# Antibody Fv variants against Rickettsia bellii uL14

The target is large ribosomal subunit protein uL14 from Rickettsia bellii: MIQMQSILEVADNSGAKKVMCIKVLGGSHHMVAKLGDVIVVSIKEAIPGGKVKKGDVYKGVIVRTKTGVVRADGSTIKFDKNALVLLNKQDEPIGTRVFGPVTRELRAKKYVRIMSLAEEVL

The starting Fv, with heavy chain (HC) and light chain (LC) each numbered sequentially: VH: QVQLVQSGAEVKKPGASVKVSCKGSGYTETSYIEHWVRQAPGQRLEWIGEILSALQLTYYNQKFKGRVTLTVDISASTAYMELSSLRSEDTAVYYCARTLFDEDYDIQMAVWGQGTLVTVSS VL: DVVMTQSPLSLPVTPGEPASISCRSSQSLVQFEGNIVLNWYLQKPGQSPQLLIYGASNRFSGVPDRFSGSGSGTDFTLKISRVEAEDVGVYYCMQDYLLPRTFGQGTKVEIK

Structure prediction before any mutation:
């Protein structure tokens, strides 16, 4: 689960490496974000000359969490690290590639584009 | 470092509106979080709301929702707070404050303006 | 809303002596990753607030090392190891866990 101050890795080729959650989107009283939710982040680490720079603020969609997702059969998919994909103002991926696995739960959240860019969908 | 300079004191009648400005300088960041906080005489500090400059997303204390509007002019490096339908209990010093994006922590309200006294009297 | 309760509300001190200020939150301020989202501010007479401590225990840049913060969960403490005359003012804790952000009542520190 992701809250304000949570650290996430960036799972795309936007040039950002590390981000921190500023806000959880989704209306009043949403204090925790889960896999497939959109959050607002600050860039904490980025490659020089990339599409984004340190100190910038973006929206991102959570693609992996340490707490993971519970499926209807009771199984759980968890990850070693929290990760997100950065979005532009049009809610589209800034990068052209998504690194590492994502989950099919993103389809229900309308992120089919991210699934198509990912190496593996679990 | 960031320095925040606010507009001067205001005297208003009940039912009027006030617009307080907060100009930032000495800062190179392209985005920031601007907070507004007030302090009535002898009372605690009270958070009014905040605006994320890059995305222009606003968050208001429910106590002030409907009477407060936060805006930014990014080109002028200036944030504004407008409070409408003023009452005598709105007499207070109004502060702006800015979040500092540190490498490992986003520090809320790290830098403060000098304050703007707003007096509401008949 | 998260209620922040400070004690004492008034703290007369003698210069050179230690001081301790308590802040209690109505719910835990510890996030899932273990971060603690509590700040301490000092408002000197006639001035705007200034940040002392963030994240319960991290000293902000330029703050003297006689100031220290500690605590977790719902109970937090600001300590001044040796009070100086310039330390007079009102001290506030603030939580950054939920919106609206909320402050304690303040603790007025003054010289006896």
């Amino acid at each position: 689960m992701i809250q304000m101050q949570s650290i996430l890795e960036v799972a795309d080729n936007s040039g950002a490496k590390k981000v921190m959650c500023i806000k959880v989107l989704g209306g009043s009283h949403h204090m925790v974000a889960k896999l497939g939710d959109v959050i607002v982040v600050s860039i904490k680490e980025a490659i020089p000359g990339g599409k984004v720079k340190k100190g910038d603020v973006y929206k991102g969609v959570i693609v992996r969490t340490k707490t993971g997702v519970v499926r209807a059969d009771g199984s759980t998919i968890k990850f070693d690290k929290n990760a997100l994909v950065l979005l532009n103002k049009q809610d589209e991926p800034i990068g052209t590639r998504v690194f590492g696995p994502v989950t099919r739960e993103l389809r229900a959240k309308k992120y089919v584009r991210i699934m198509s860019l990912a190496e593996e969908v679990l | 470092q960031v320095q925040l300079v606010q507009s001067g004191a205001e005297v208003k009648k009940p039912g009027a509106s006030v617009k307080v400005s907060c100009k930032g300088s000495g800062y190179t960041e392209t985005s920031y979080i601007e907070h507004w906080v007030r302090q009535a005489p002898g009372q605690r500090l009270e958070w009014i709301g905040e605006i994320l400059s890059a995305l222009q997303l606003t968050y208001y204390n429910q106590k002030f929702k409907g009477r407060v509007t936060l805006t930014v002019d990014i080109s002028a490096s200036t944030a504004y707070m407008e409070l409408s339908s003023l009452r005598s209990e709105d007499t207070a010093v109004y502060y702006c404050a800015r979040t500092l994006f540190d490498e490992d922590y986003d520090i809320q309200m790290a830098v403060w303006g000098q304050g703007t006294l707003v007096t509401v009297s008949s | 809303d998260v209620v922040m309760t400070q004690s004492p509300l008034s703290l007369p001190v003698t210069p050179g002596e230690p001081a301790s200020i308590s802040c209690r939150s109505s719910q835990s301020l510890v996030q899932f990753e273990g971060n603690i989202v509590l700040n301490w501010y000092l408002q000197k007479p006639g001035q705007s607030p200034q940040l002392l401590i963030y994240g319960a225990s991290n000293r902000f840049s330029g703050v003297p090392d006689r100031f220290s913060g500690s605590g977790s969960g719902t109970d937090f403490t600001l300590k001044i190891s040796r009070v100086e005359a310039e330390d007079v003012g009102v001290y506030y804790c603030m939580q950054d866990y939920l919106l609206p952000r909320t402050f304690g009542q303040g603790t007025k520190v003054e010289i006896k």

All structures and outcomes here are computed predictions, untested by experiment.

## HC CDR3, LC CDR1 and neighboring loops

Step 1 is HC I107L, where Ile107 makes no lasting target contact. The mutation tends to improve predicted binding slightly, and the variant becomes the current lead. Leu107 rests against target Gln5, Met20 and Ile22, probably because its branching fits better. HC Ile33, Asp102 and Tyr105 lose contacts, which may limit the gain.

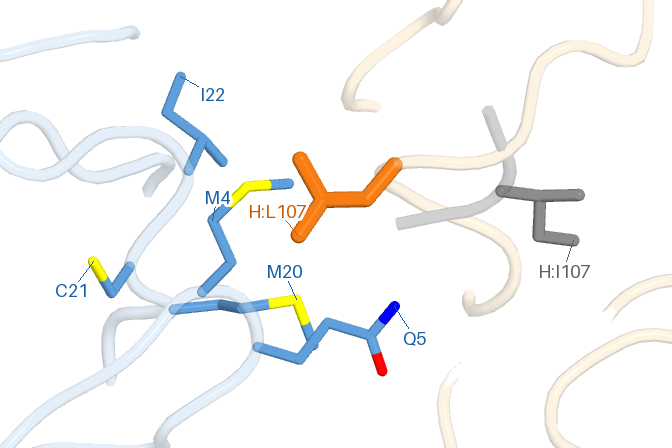
HC I107L, old side chain gray and new orange, with target Gln5, Met20 and Ile22 in blue. The close-ups each come from a single predicted structure, whose polar contacts are dashed; the text goes by what most predictions agree on, which may be fewer bonds.

Step 2 is LC Q31N. Gln31 touches target Gln3 and hydrogen-bonds to the Met4 backbone. Predicted binding moves sharply downward. The Fv has no reliable placement, perhaps because the shorter amide cannot reach that backbone.

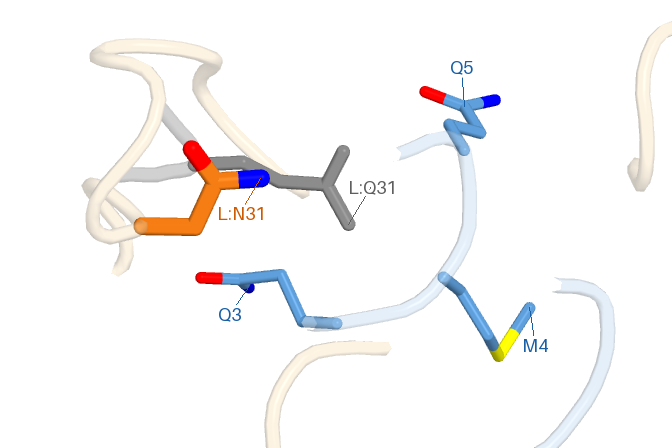
LC Q31N with target Gln3, Met4 and Gln5.

Step 3 pairs HC Y59Q and F101S. Tyr59 lies against target Lys23, and Phe101 covers target Ile22, Ser42 and Val57. The variant is predicted to be affinity-lowering. Gln59 still meets Lys23, while Ser101 has no stable contact. Losing the Phe101 ring is the likelier cause, though neither mutation is tested alone.

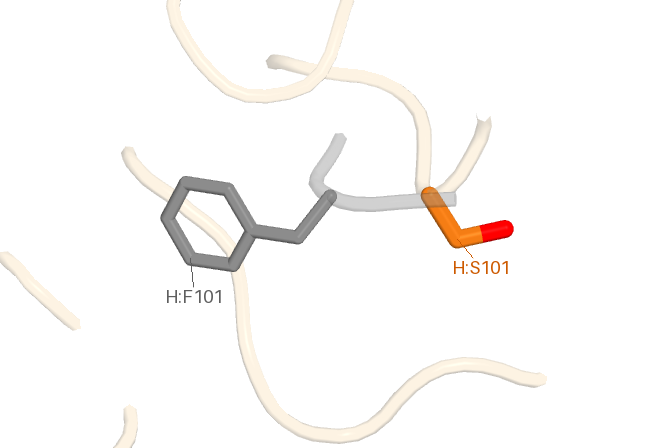
HC F101S, with the old binder overlaid on the new pose.

Step 4 combines HC L107Q and LC F32D. Leu107 contacts target Gln5, Met20 and Ile22; Phe32 touches target Met1 and Thr67 and bonds through its backbone to Gln3. In silico, this looks like a wash, and the current lead stays. Gln107 meets target Met20 and Lys44 and hydrogen-bonds to Ser42, while Asp32 touches target Met1 and bonds to its backbone. These polar contacts may offset the lost hydrophobic packing.

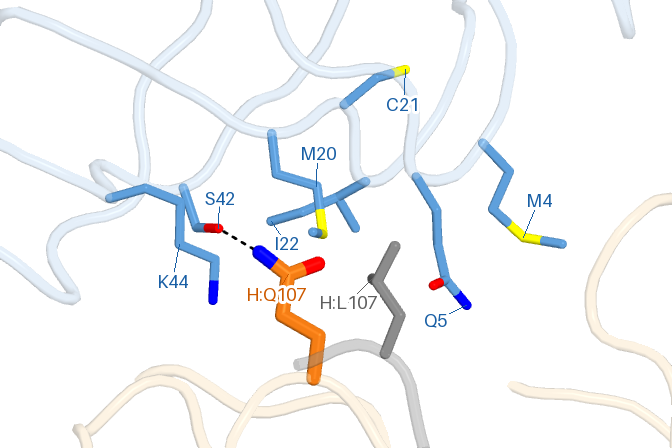
HC L107Q with target Met20, Ile22, Ser42 and Lys44.

Step 5 joins HC E50T and L107Y. Glu50 forms a salt bridge with target Lys23, and Leu107 sits on target Gln5, Met20 and Ile22. Predicted binding falls far short of the current lead, with no dependable pose. Lost charge pairing, crowding by tyrosine or both could be responsible.

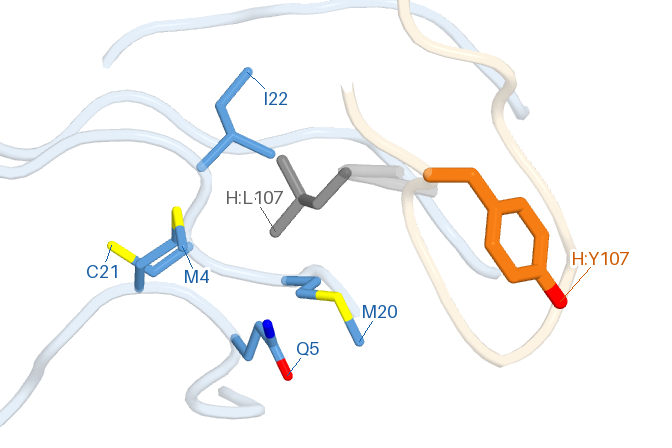
HC L107Y with target Gln5, Met20 and Ile22.

Step 6 is LC F32D alone, replacing the ring against target Met1 and Thr67. It worsens predicted binding greatly and leaves the pose uncertain. A carboxylate probably replaces that packing poorly, and HC Gln107 may have compensated in step 4.

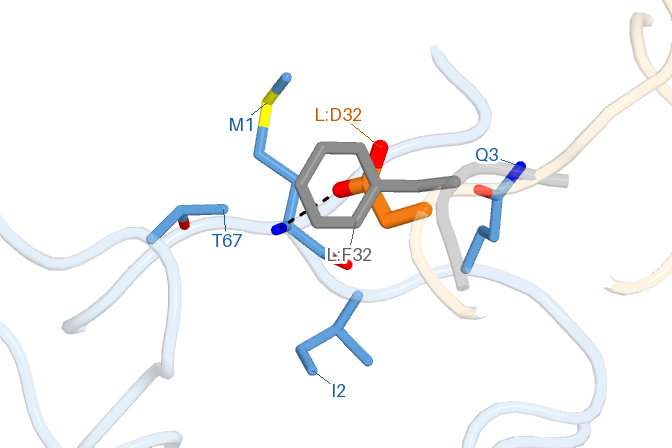
LC F32D with target Met1, Gln3 and Thr67.

Step 7, LC F32S, changes the same contact with target Met1 and Thr67. The predicted direction is steeply downward, without a settled pose. Serine is neutral, so the missing ring seems to matter more than added charge.

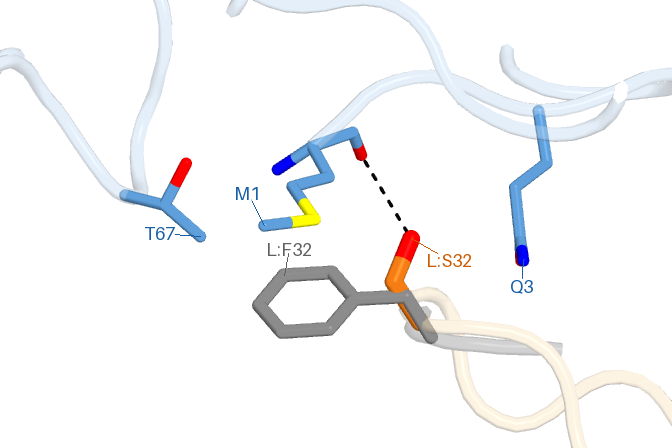
LC F32S with target Met1, Gln3 and Thr67.

Step 8 pairs HC L107Q with LC N35Y. Leu107 contacts target Gln5, Met20 and Ile22, while Asn35 just grazes that Gln5. The variant is modelled as strongly affinity-lowering and cannot be placed reliably. Gln107 is tolerated in step 4, so tyrosine's bulk is a suspect, though an unproven one.

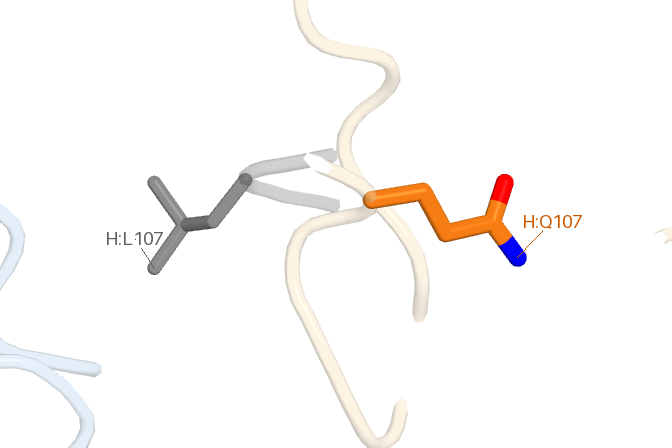
HC L107Q, with the old binder superimposed on the new pose.

## Around target Lys23 and the N-terminus

Step 9 is LC R101V. Arg101 sits near target Lys23, which is also positive. Computationally, this looks like a major downgrade, and no clear pose emerges. The contacts do not explain why removing an apparent repulsion hurts.

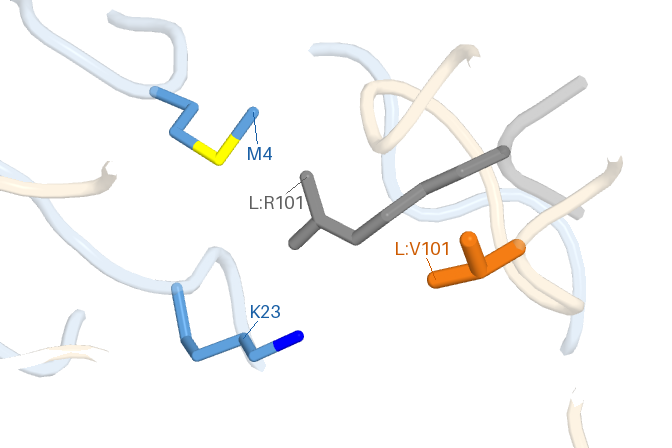
LC R101V with target Met4 and Lys23.

Step 10 combines HC E50W and LC D96Y. Glu50 pairs with target Lys23, and Asp96 brushes target Met4. The variant underperforms the current lead in predicted binding. Trp50 lies against Lys23 and Tyr96 against Met4, while HC Tyr59 shifts to target Ser28 and HC Leu107 leaves target Met20. The new packing may not repay the lost salt bridge.

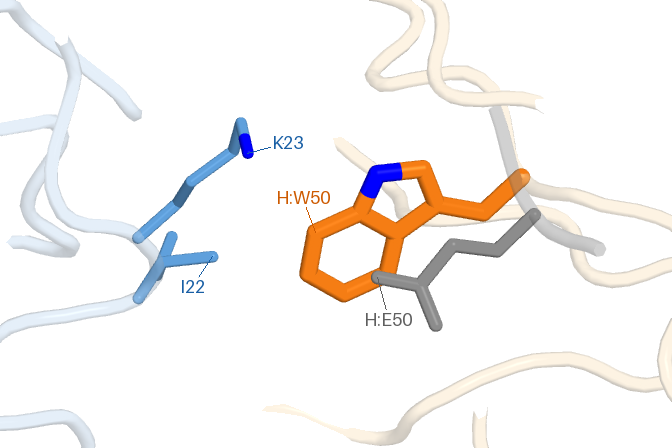
HC E50W with target Ile22 and Lys23.

Step 11 makes LC F32S and E33D. Phe32 engages target Met1, Gln3 and Thr67, and Glu33 hydrogen-bonds to target Asn82. The pair is expected to weaken binding greatly, and its pose is unresolved. F32S does as much alone, so the effect of Asp33 is unknown.

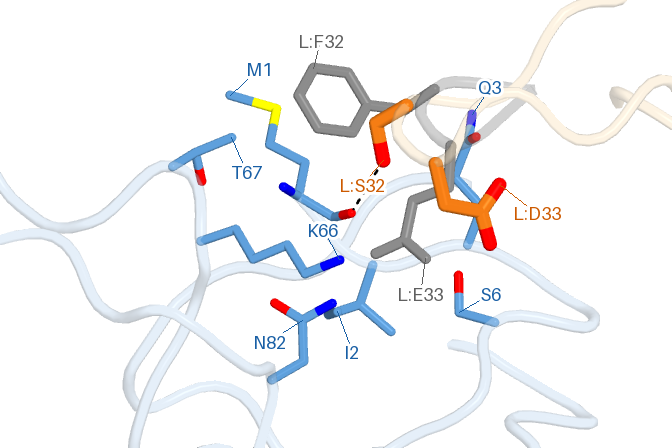
LC F32S and E33D with target Met1, Gln3, Thr67 and Asn82.

Step 12 joins HC E29Y and LC Q31N. Glu29 is near the like charge of target Asp56, and Gln31 holds target Gln3 and Met4. Computed binding heads sharply downward. Tyr29 finds no steady partner, Asn31 touches Gln3 without the Met4 bond, and LC Phe32 leaves target Met1. Given step 2, Q31N could account for the drop.

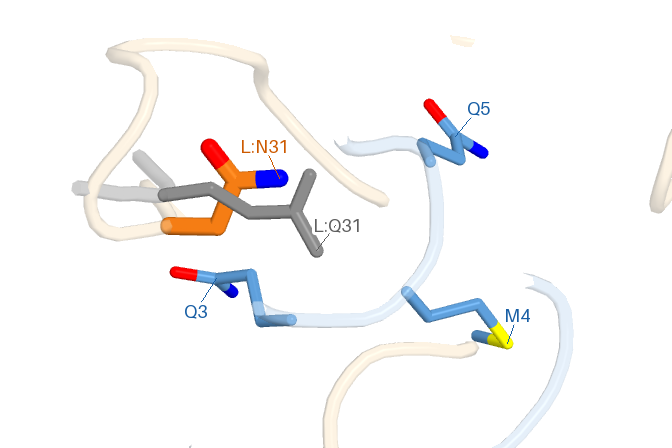
LC Q31N with target Gln3, Met4 and Gln5.

Step 13 is HC L52W, at a leucine resting on target Ile22. It is predicted to be strongly affinity-lowering, with no trustworthy pose. The indole is probably too large for this spot against the target strands.

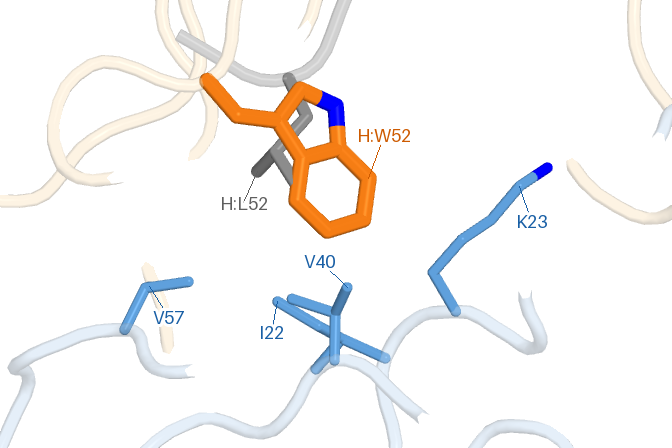
HC L52W with target Ile22, Lys23, Val40 and Val57.

Step 14 is HC E50Y, at the salt bridge to target Lys23. In silico, it looks like a large downgrade, and the placement is uncertain. Threonine, tryptophan and tyrosine differ in size but all appear in poorer variants, suggesting that this position needs its charge.

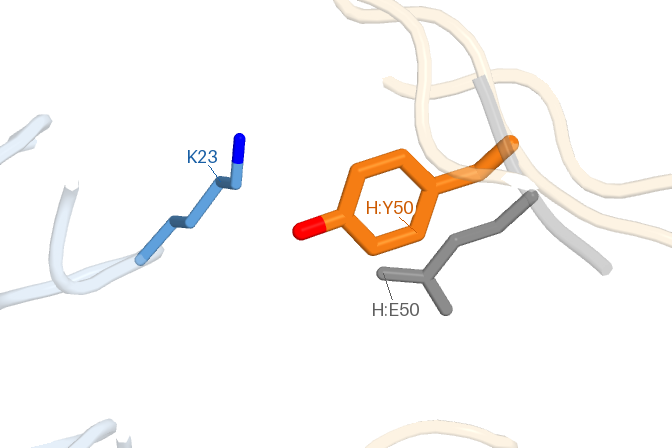
HC E50Y with target Lys23.

## The interface rim and target Met4

Step 15 pairs HC Q56D with LC L98Q. Gln56 has no persistent target contact, and Leu98 touches target Met31. The variant outperforms the current lead in predicted binding and replaces it. Asp56 also lacks a steady partner and Gln98 still touches Met31, so the contacts neither explain the gain nor assign it to one mutation.

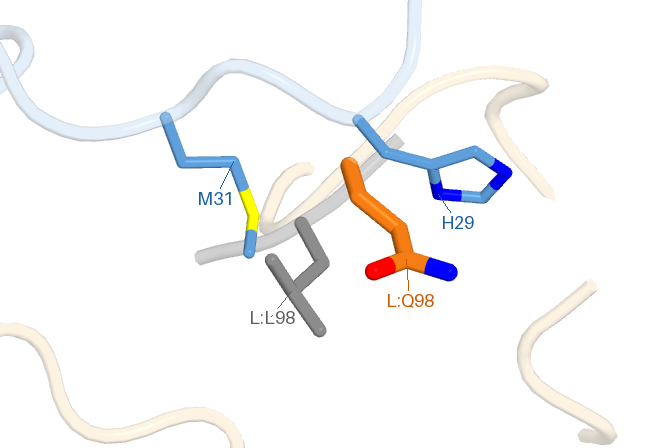
LC L98Q with target His29 and Met31.

Step 16 is HC E29S. In the current lead, Glu29 forms a salt bridge with target Lys53 but also lies near target Asp56. The mutation tends to improve predicted binding and is carried forward. Ser29 only skims target Gly55, and LC Tyr97 leaves target Met31. Relief from repulsion may outweigh the lost bridge.

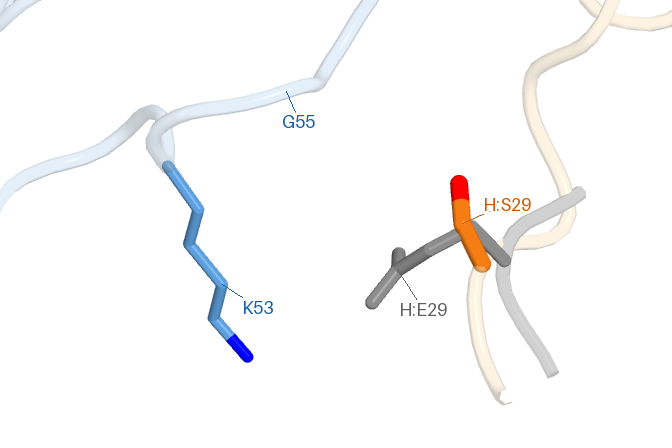
HC E29S with target Lys53 and Gly55.

Step 17 applies LC Q31N to this lead, where Gln31 still touches target Gln3 and bonds to the Met4 backbone. The predicted direction is downward. Asn31 scarcely reaches either residue, and LC Phe32 loses target Met1, again suggesting that side-chain length matters.

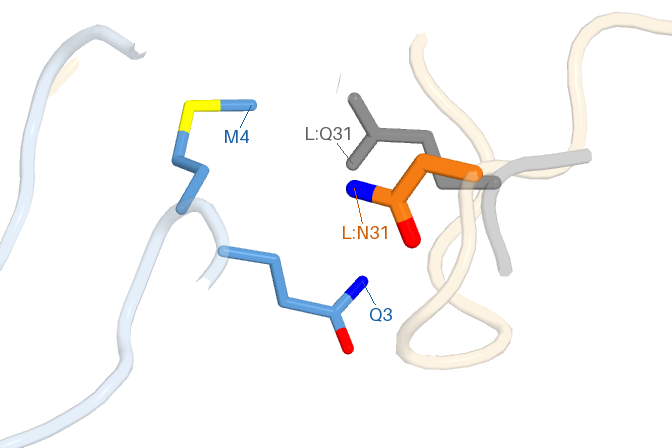
LC Q31N with target Gln3 and Met4, the old binder overlaid on the new pose.

Step 18 combines LC F32H and D96Y. Phe32 contacts target Met1, Gln3 and Thr67, and Asp96 grazes target Met4. The variant is modelled as affinity-preserving and is not carried forward. His32 keeps the Met1 packing and Gln3 backbone bond but not Thr67, while Tyr96 settles on Met4. Another ring may thus serve at LC position 32, although Tyr96 could be masking a cost.

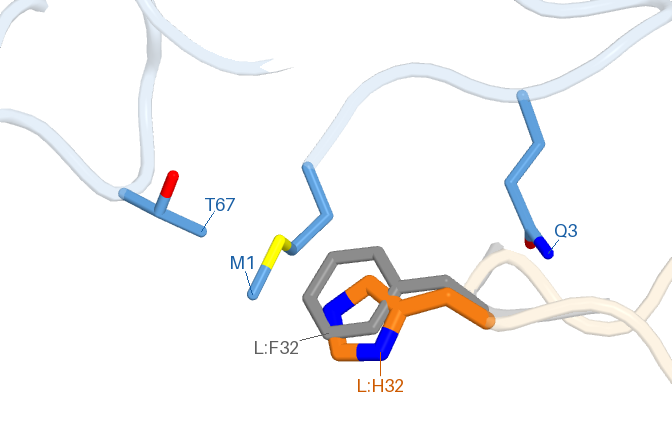
LC F32H with target Met1, Gln3 and Thr67.

Step 19 makes LC V37F and D96G. Val37 rests on target Met4, which Asp96 only brushes. In silico, this looks like an upgrade, and it becomes the current lead. Phe37 spans target Met4 and Gln5, while Gly96 stays marginal. LC Glu33 gains a hydrogen bond to target Ser6, and HC Leu52 reaches target Val57. Glycine may make room for the ring, but neither mutation is isolated.

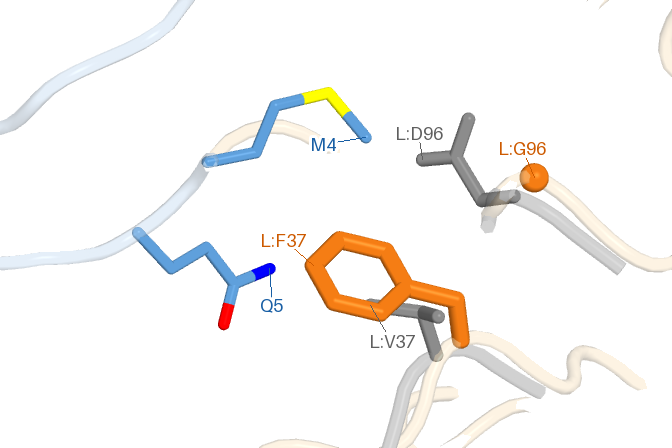
LC V37F and D96G with target Met4 and Gln5.

## The whole interface

The best design carries HC E29S, Q56D and I107L with LC V37F, D96G and L98Q. It ranks far above the start in predicted binding, with moderate confidence in its interface.

Its sequence is: VH: QVQLVQSGAEVKKPGASVKVSCKGSGYTSTSYIEHWVRQAPGQRLEWIGEILSALDLTYYNQKFKGRVTLTVDISASTAYMELSSLRSEDTAVYYCARTLFDEDYDLQMAVWGQGTLVTVSS VL: DVVMTQSPLSLPVTPGEPASISCRSSQSLVQFEGNIFLNWYLQKPGQSPQLLIYGASNRFSGVPDRFSGSGSGTDFTLKISRVEAEDVGVYYCMQGYQLPRTFGQGTKVEIK

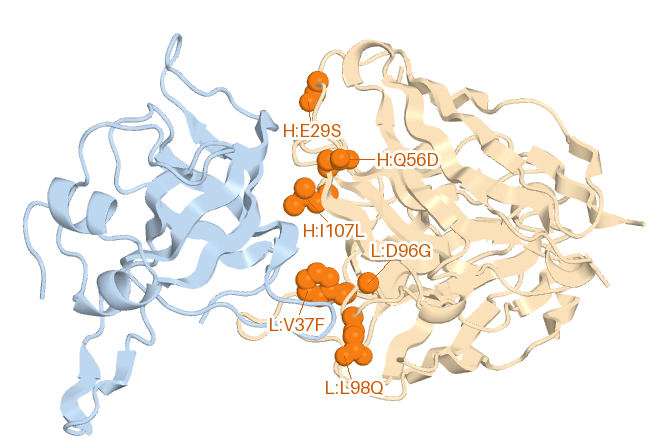
The final complex, target pale blue and binder pale orange, with side chains that differ from the start as orange spheres.

The predictions favor hydrophobic cover for the target's strands: HC Leu107 on target Met20, HC Phe101 over target Ile22, Ser42 and Val57, and HC Leu52, Ala54 and Leu55 around target Val40 and Val57. They also favor an acid at HC position 50 to pair with target Lys23.

At the target's N-terminus, they favor LC Gln31 for its reach to the Met4 backbone, a ring at LC position 32 against Met1, and LC Phe37 together with Gly96 beside Met4. At the rim, small, neutral serine is preferred to glutamate at HC position 29.

The predictions disfavor shortening LC Gln31, putting tryptophan at HC position 52, or swapping LC Phe32 for a small polar residue without compensation. They also favor keeping LC Arg101, despite the like charge nearby.